Mutating an antibody Fv against a DUF1844 protein

The target is a DUF1844 domain-containing protein from an Acidobacteriota bacterium.

Target sequence: MADQPQITFTLFVLSLAASAEIHLGSLPPPGSDKPQPPNLKAASHLIEVLAMLKDKTSGNLDEDEERRVDSVLYDLRLRFVEASGGEKRVVEP

Starting Fv, numbered sequentially along each chain: VH: EVQLQQSGPELVRPGASMKISCKASGYTITSYSMNWVKQSHGKNLEWIGLIIPRYDYTSYNQKFKGKATLTVDKSSSTAYMELLSLTSEDSAVYYCARGTIYSFNSNYLAYWGQGTTLTVSS VL: QAVVTQESALTTSPGETVTLTCRSSTGAITTSDGVNWVQEKPDHLFTGLIGGTSNRLPGVPARFSGSLIGDKAALTITGAQTEDEAIYFCALNVNGQFVFGGGTKLTVL

Backbone model:
């Protein structure tokens, strides 16, 4: 237990973000050089999981962790719009 | 074709600092991680750390905290590792290796640079 | 910290099947260890072969496969070729950090 690196909130958030981006088609999955066609249902689900984690950890994050989860959610929602529209850039509220 | 082109061999004195570059081509640097590895005595490999340019995130092996600093210049698709306060123990071959942006304990080191030989000699 | 142990050397012949193994001092290797296998050829030519225990990386010949055998990770070369003579490293990925084994020198005679 003491001999292994411990998971952090930031690492966990980034793991979920990467999974969402794979489903959005903006990152290739591990073992492949090519992004896969978007799975918007799976991507939306992971974005909802991250939003729930932000809500449940409110008041319990340091400044860097809070900025990280906010930045990740903003970027994922933007990429979700891009994957949904194909050629448009839209910033959703 | 994915290529990682590292800077050439260096001979430096103890106490100096030096920076190794790793120029990436054939892929989008913000879609992957960049890992750094030390090879001592032509055999032993040690992971130094990684940088994920997409998320502006770095992670270091505890052994190399304070020794190594990882950065990326996205506009030139070049990753850098700076080594500080060099001693003879830092003499080794250093590699950059492209990894995947991991999804929970996943990082695949598919492509490696040619290595940069560092010799620290008084 | 985990110590990752590999055979120091193995010898095979062209056309034979050879299996290289990788063991952890902290316990049985599982898929959660995200095992990588990496090949080093002369003069520092490194190529990733396997990631995530069993996923063959782009451009890697089909004769290379990764698996778990008992408590160990394994790299199997089915029908070894003379160009497979190299040093093979395994690496465990534990919570985003790699620990490398000492490497196995494979000789193909």
């Amino acid at each position: 237990m003491a001999d292994q690196p411990q998971i952090t909130f930031t690492l966990f958030v980034l793991s979920l973000a990467a999974s969402a981006e794979i489903h959005l088609g903006s990152l290739p999955p591990p073992g492949s050089d090519k992004p896969q066609p978007p799975n918007l249902k799976a991507a939306s689900h992971l974005i909802e999981v991250l939003a729930m984690l932000k809500d449940k950890t409110s008041g319990n994050l340091d400044e860097d962790e809070e900025r990280r989860v906010d930045s990740v959610l903003y970027d994922l929602r933007l990429r979700f719009v891009e994957a949904s529209g194909g050629e448009k850039r839209v910033v959703e509220p | 074709e994915v290529q990682l082109q590292q800077s050439g061999p260096e001979l430096v004195r103890p106490g100096a600092s030096m920076k190794i570059s790793c120029k990436a081509s054939g892929y989008t640097i913000t879609s992957y991680s960049m890992n750094w590895v030390k090879q001592s005595h032509g055999k032993n490999l040690e992971w130094i750390g990684l940088i994920i340019p997409r998320y502006d995130y770095t992670s270091y092996n505890q052994k190399f905290k304070g020794k190594a600093t990882l950065t990326v210049d996205k506009s030139s698709s070049t990753a850098y590792m700076e080594l500080l306060s060099l001693t003879s123990e830092d003499s080794a071959v250093y590699y950059c290796a492209r990894g995947t942006i991991y999804s929970f304990n996943s990082n695949y080191l598919a492509y490696w640079g040619q290595g940069t030989t560092l010799t620290v000699s008084s | 910290q985990a110590v990752v142990t590999q055979e120091s050397a193995l010898t095979t012949s062209p056309g034979e099947t050879v299996t290289l193994t990788c063991r952890s001092s902290t316990g049985a290797i599982t898929t959660s260890d995200g095992v990588n296998w990496v090949q080093e050829k002369p003069d520092h030519l490194f190529t990733g072969l396997i990631g995530g225990t069993s996923n063959r990386l782009p451009g890697v010949p089909a004769r290379f496969s990764g698996s778990l055998i008992g408590d160990k990770a394994a790299l199997t070369i089915t029908g070894a070729q003379t160009e497979d003579e190299a040093i093979y490293f395994c690496a465990l990925n534990v919570n985003g950090q790699f620990v490398f084994g000492g490497g196995t020198k494979l000789t193909v005679l």

All structures and binding outcomes described here are computed predictions, not measurements.

1. After heavy S31D + T100S, does the Fv bind the target more or less avidly in the prediction? More avidly, it seems, so this variant becomes the parent, the design that takes further mutations. In CDR-H1, heavy Ser31 only grazes target Ser26, Leu27 and Pro28, whereas Asp31 settles against the last two. In CDR-H3, heavy Thr100 brushes target Pro30 and Gly31, and the smaller serine brushes just Pro30. Heavy Tyr55 also gains contact with target Ala18, and heavy Tyr57 with target Leu11. The closer fit may explain the gain, but neither mutation can be credited alone.

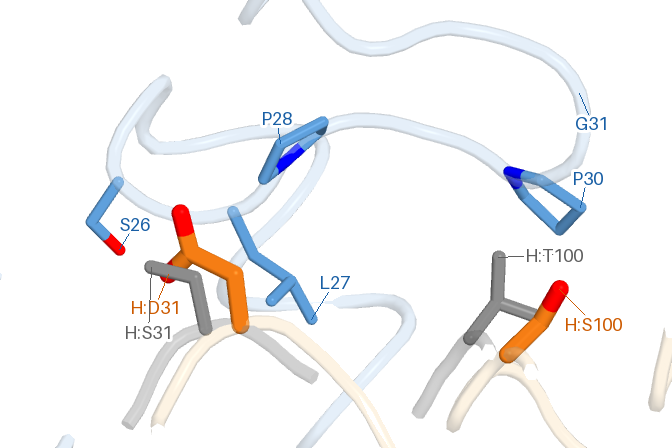
Heavy S31D + T100S near target Leu27, Pro28 and Pro30, with old side chains gray, new ones orange and target residues blue. Only one of the repeated predictions is pictured each time, with dashes for its possible hydrogen bonds; a bond that most other predictions lack is treated as absent in the text.

2. Is the heavy R54Q variant an improvement over the parent? No, it's predicted to be a large step backward, and the parent stays. Heavy Arg54, in CDR-H2, forms a salt bridge with target Glu21, lies against Leu27 and hydrogen-bonds to the backbone of Ser26. Glutamine manages only a hydrogen bond to Glu21. Arginine's charge and reach probably outweigh any repulsion from nearby target Arg79.

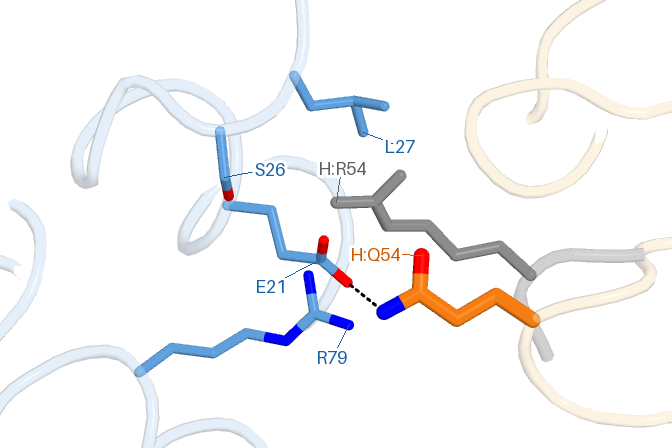
Heavy R54Q with target Glu21, Ser26, Leu27 and Arg79.

3. Does light N95I hurt predicted binding? No, it helps, and the mutation is carried forward. In CDR-L3, light Asn95 skims target residues Gln4 through Ile7, along with Leu11. Isoleucine rests firmly against target Pro5 and Ile7. A hydrocarbon side chain likely suits these nonpolar neighbors better than an amide, which is costly to take out of water.

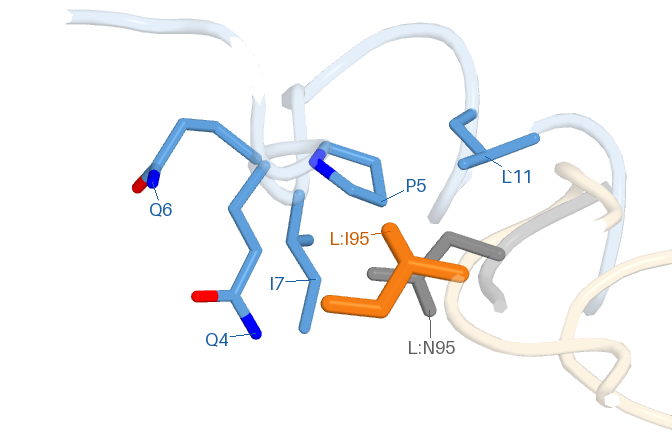
Light N95I beside target Pro5, Gln6, Ile7 and Leu11.

4. Could you tell me whether heavy Y55K improves the predicted affinity? No, modelled affinity drops, and the parent is kept. Heavy Tyr55, in CDR-H2, lies against Leu14 and Ala18 on a target helix and hydrogen-bonds to Glu21 and the Ala18 backbone. Lysine still touches Leu14 and forms a salt bridge with Glu21, but it gives up Ala18. The new charge pair apparently cannot replace the fit of the ring and its hydroxyl.

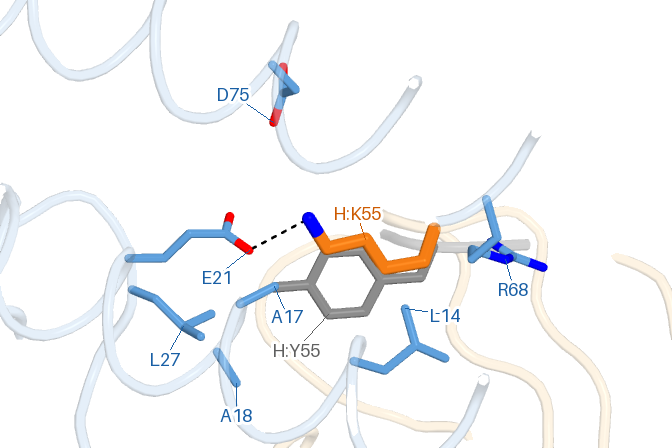
Heavy Y55K with target Leu14, Ala18, Glu21 and Arg68.

5. After heavy Y55N, is the Fv expected to bind more or less avidly? Much less avidly, it seems, so the tyrosine stays. Asparagine makes only glancing contact with target Leu14 and Arg68, and the hydrogen bonds to target Ala18, Glu21 and Arg68 disappear. Although polar, it is probably too short to reach the hydroxyl's partners and too small to cover the helix.

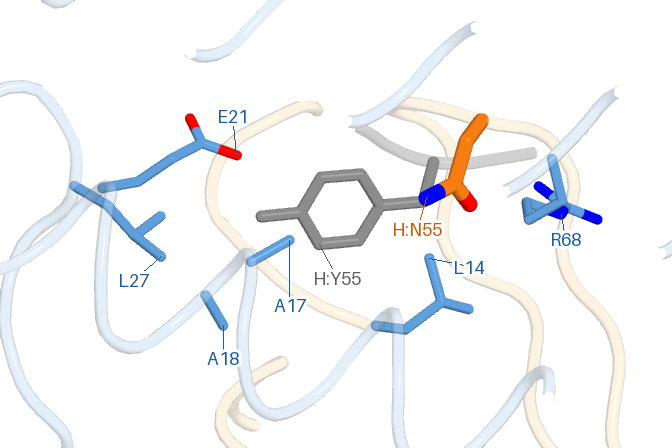
Heavy Y55N with target Leu14, Ala18, Glu21 and Arg68.

6. Is the heavy R54N variant an improvement over the parent? No, the prediction puts it far behind, and it is dropped. Asparagine sits loosely near target Glu21, Asp75 and Arg79, with no salt bridge and no hold on Ser26 or Leu27. Heavy Asp31, Tyr32 and Ser100 also lose contacts with the target loop. As with glutamine, a shorter, neutral side chain seems unable to link the target's helix and loop.

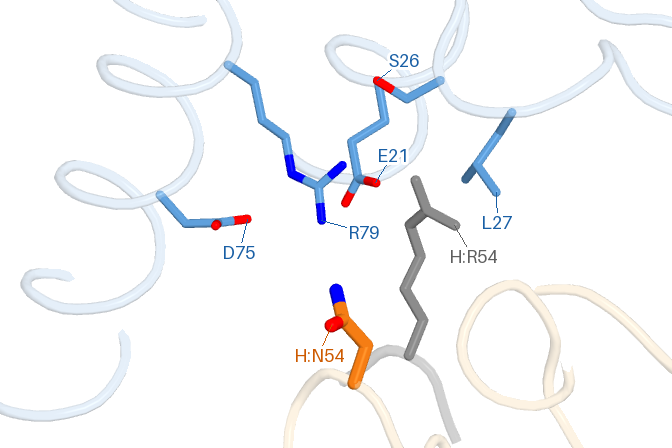
Heavy R54N among target Glu21, Leu27, Asp75 and Arg79.

7. Does heavy Y55N + Y57V hurt binding in the model? Yes, it hurts predicted binding badly, and neither mutation is kept. Heavy Asn55 touches target Leu14 but lacks the hydrogen bonds to Ala18 and Glu21. Nearby in CDR-H2, heavy Tyr57 spans target Thr10 and Leu14, whereas valine meets Leu14 and Arg68. Since heavy Y55N is already very damaging alone, the valine's share is unclear.

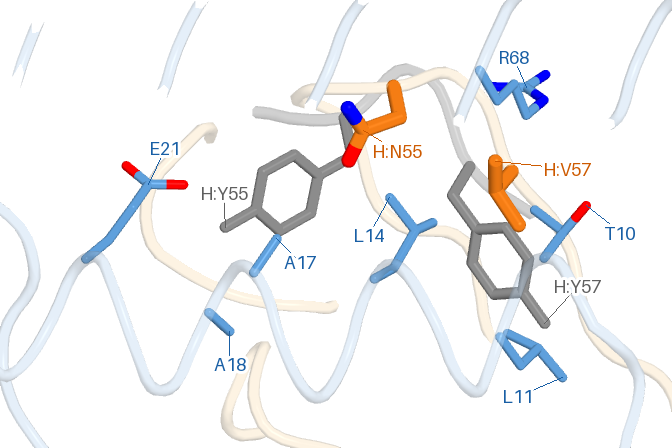
Heavy Y55N + Y57V with target Thr10, Leu14, Glu21 and Arg68.

8. Would you tell me whether heavy Y108I improves the computed affinity? No, predicted affinity is about steady, and the parent stands. Heavy Tyr108, in CDR-H3, covers target Pro30 and Gly31. Isoleucine lets go of Gly31 but stays against Pro30. This suggests that nonpolar contact with the proline matters more here than an aromatic ring.

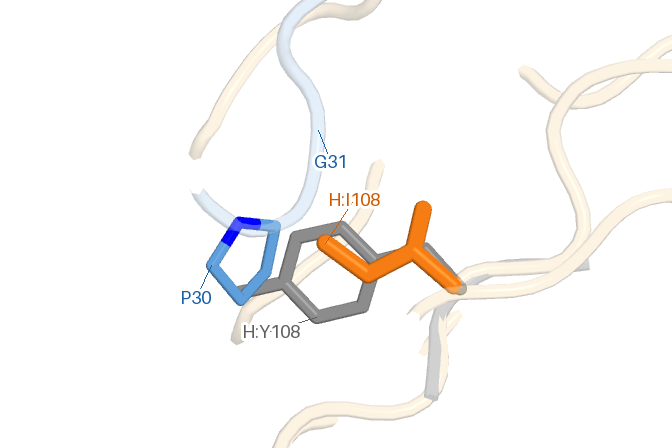
Heavy Y108I beside target Pro30 and Gly31.

9. After heavy Y102F + light Q97N, is the Fv predicted to bind more or less avidly? Apparently neither; modelled binding looks unchanged, and the pair is not adopted. In this parent, heavy Tyr102 of CDR-H3 lightly touches target Ser15, Ala18, Ser19 and Pro30, while phenylalanine leans on target Leu11. In CDR-L3, light Gln97 and the shorter asparagine both sit against target Pro5. Both mutations are conservative, and the new Leu11 contact brings no evident net gain.

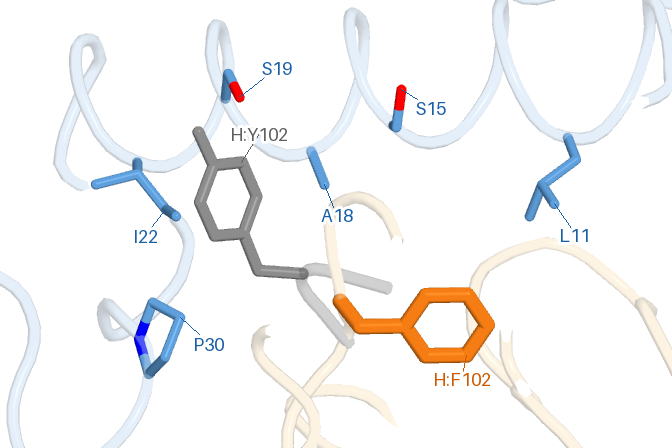
Heavy Y102F with target Leu11, Ser15, Ser19 and Pro30.

10. Is the heavy Y57I variant an improvement over the parent? No, it's a large predicted setback, so the parent remains. Like valine, isoleucine keeps target Leu14 but trades Thr10 for Arg68. It may be that a compact, branched side chain cannot stretch along the helix as tyrosine's flat ring does. Being hydrophobic does not appear to be enough.

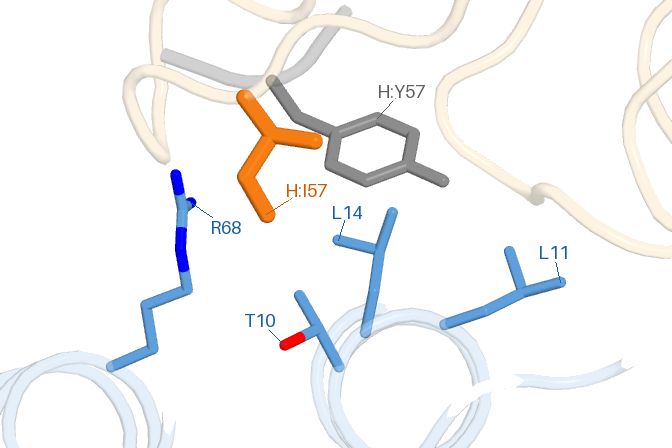
Heavy Y57I with target Thr10, Leu11, Leu14 and Arg68.

11. Does heavy Y32F hurt the Fv's predicted binding? No, it helps, and this variant becomes the parent. Heavy Tyr32, in CDR-H1, rests on target Pro28 and hydrogen-bonds to the backbone of target Ser32. Phenylalanine loses that bond, keeps Pro28 and adds contact with target Asp33. Removing the hydroxyl may let the ring sit more snugly, and a hydrogen bond that merely replaces one to water can be worth little.

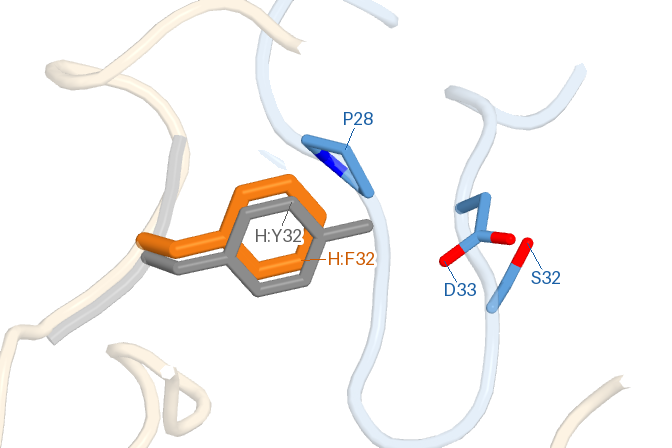
Heavy Y32F beside target Pro28, Ser32 and Asp33.

12. May I ask whether heavy Y108L improves the modelled affinity? No, predicted affinity drops, and the mutation is set aside. Leucine only grazes target Gly31 and loses Pro30, which both tyrosine and isoleucine hold. Other loop contacts go too: heavy Phe32 with target Pro28, heavy Ser100 with target Pro30, and the hydrogen bond from heavy Tyr111 to target Asp33. Leucine and isoleucine are the same size, so shape may be the difference, although the two variants have different parents.

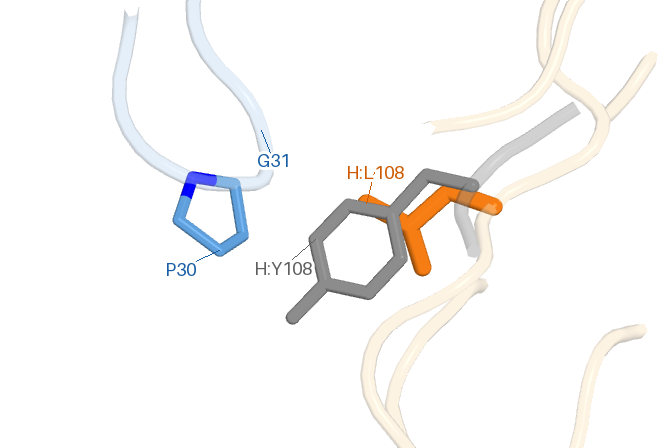
Heavy Y108L beside target Pro30 and Gly31.

13. After light Q97N alone, does the modelled Fv bind more or less avidly? Apparently neither; predicted binding looks unchanged, and the glutamine stays. Either amide lies against target Pro5, so the exact length of this side chain seems unimportant. Light Pro58 loses its contact with target Asp33 at no evident cost.

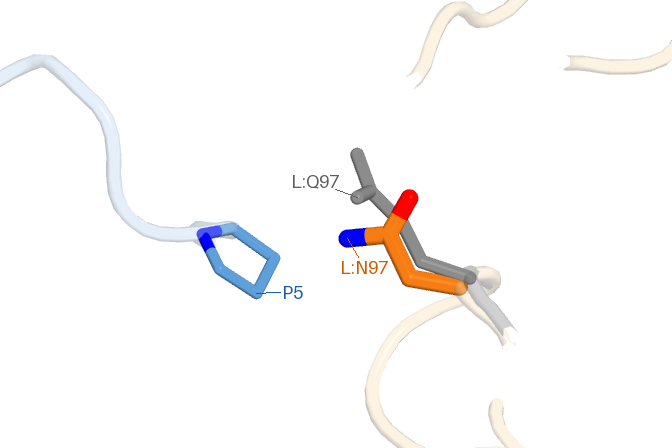
Light Q97N next to target Pro5.

14. Is the heavy Y57S variant an improvement over the parent? No, it's predicted to be a step backward and is not kept. Serine loses target Thr10 and only brushes Leu14 and Arg68, which again suggests that this stretch of helix needs a broad side chain. The contacts do not explain why serine costs less than isoleucine.

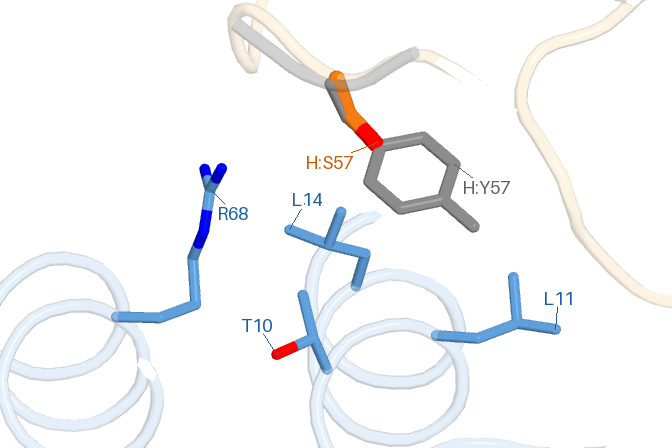
Heavy Y57S with target Thr10, Leu14 and Arg68.

15. Does light N55I hurt predicted binding? No, it is essentially unchanged, and the parent is retained. Light Asn55, in CDR-L2, has no consistent contact with the target, and isoleucine only just reaches target Gly31. Unlike the same swap at light position 95, this one probably finds too little nonpolar surface to bury.

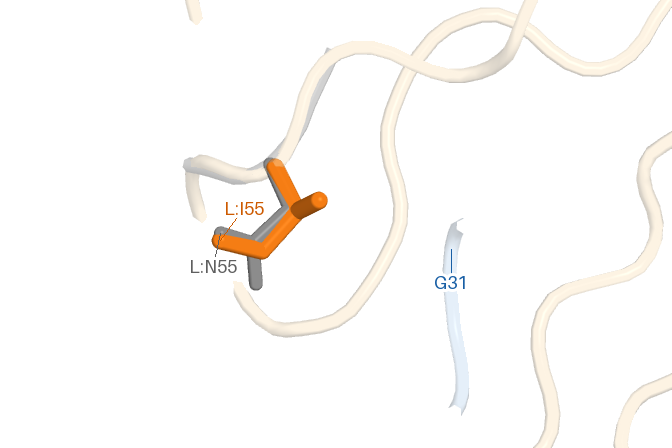
Light N55I near target Gly31.

16. Could you say whether heavy Y102R + Y108G improves the expected affinity? No, predicted affinity drops sharply, and both tyrosines stay. In the current parent, heavy Tyr102 nestles against target Ser19, Ile22 and Pro30, whereas arginine offers only a hydrogen bond to Ser19. Glycine at heavy 108 has no side chain to cover target Pro30 and Gly31. Heavy Ser100 and Ser106 also come off Pro30, although heavy Asn107 moves onto it. Losing both rings around this proline is a plausible cause, but the two effects cannot be separated.

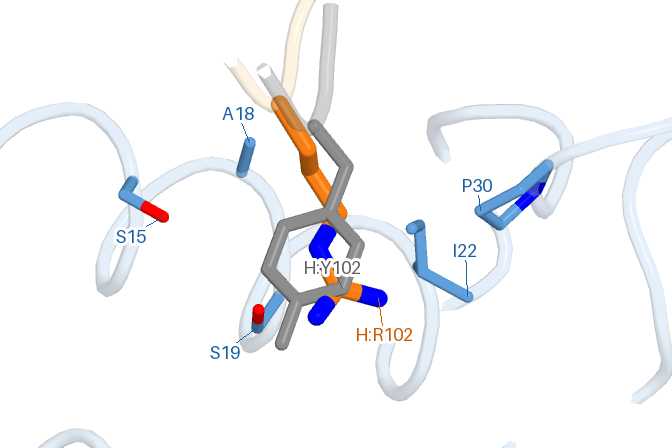
Heavy Y102R with target Ser19, Ile22 and Pro30.

17. After heavy Y55L, is binding predicted to be more or less avid? Far less avid, it seems, and the parent holds. Leucine keeps target Leu14 and the backbone hydrogen bond to Arg68, but it loses tyrosine's contacts with Ala17, Ala18 and Glu21. Of the replacements at heavy 55, only lysine still engages Glu21, and it suffers least. The position therefore seems to need polar reach as well as bulk.

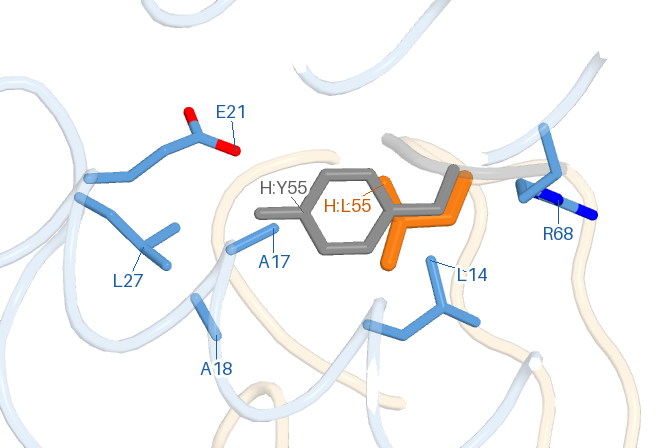
Heavy Y55L with target Leu14, Ala17, Ala18 and Glu21.

18. Is the heavy I101N variant an improvement over the parent? No, it's a step backward in the prediction, so the isoleucine stays. Heavy Ile101, in CDR-H3, makes a nonpolar contact with target Leu27. Asparagine still meets Leu27, adds target Ile22 and hydrogen-bonds to the backbone of target Pro28, so its contacts alone do not explain the loss. One possibility is that burying an amide among hydrophobic residues costs more than the new bond returns.

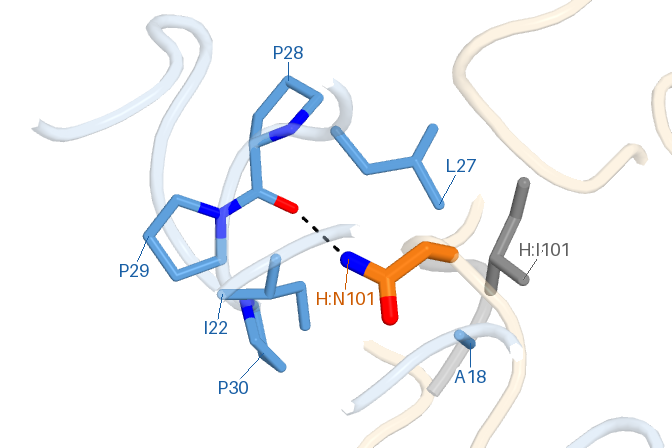
Heavy I101N among target Ile22, Leu27 and Pro28.

The best design overall is variant 11, which carries heavy S31D + Y32F + T100S and light N95I. It is predicted to bind far better than the starting Fv, and its interface is modelled with confidence.

Final sequences: VH: EVQLQQSGPELVRPGASMKISCKASGYTITDFSMNWVKQSHGKNLEWIGLIIPRYDYTSYNQKFKGKATLTVDKSSSTAYMELLSLTSEDSAVYYCARGSIYSFNSNYLAYWGQGTTLTVSS VL: QAVVTQESALTTSPGETVTLTCRSSTGAITTSDGVNWVQEKPDHLFTGLIGGTSNRLPGVPARFSGSLIGDKAALTITGAQTEDEAIYFCALNVIGQFVFGGGTKLTVL

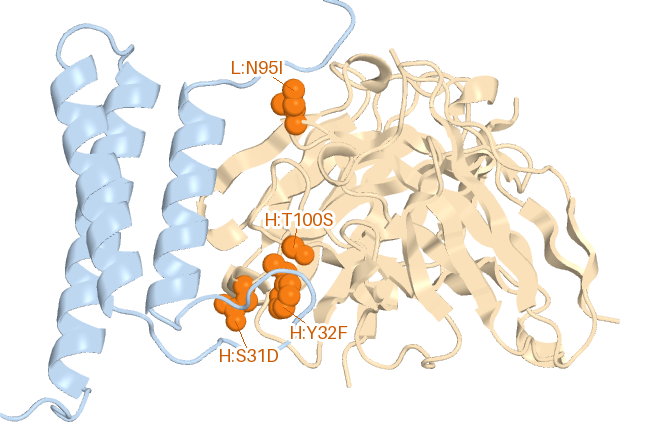
The whole final complex, with the target pale blue, the binder pale orange and the side chains that differ from the start as orange spheres.

What does this target want from a binder? The predictions favor a CDR-H2 that keeps its long and aromatic side chains against the target helix. Heavy Arg54 pairs with target Glu21 and reaches the adjoining loop, heavy Tyr55 covers target Leu14, Ala17 and Ala18 while bonding to Glu21, and heavy Tyr57 spans target Thr10 and Leu14. Every replacement tried at these positions lowers predicted binding.

Along the target loop from Leu27 to Asp33, the predictions favor well-fitted, largely nonpolar side chains: phenylalanine at heavy 32, isoleucine at heavy 101, tyrosine or isoleucine at heavy 108, and probably an aromatic ring at heavy 102. Heavy Asp31 and Ser100 are favored as a pair. Target Pro5 and Ile7 appear to suit a hydrophobic partner at light 95, while the mutations tried at light 55 and 97 make little difference. The predictions argue against shrinking the CDR-H2 tyrosines, replacing heavy Arg54 with a neutral amide, uncovering target Pro30, or giving up a hydrophobic side chain beside target Leu27 for an extra hydrogen bond.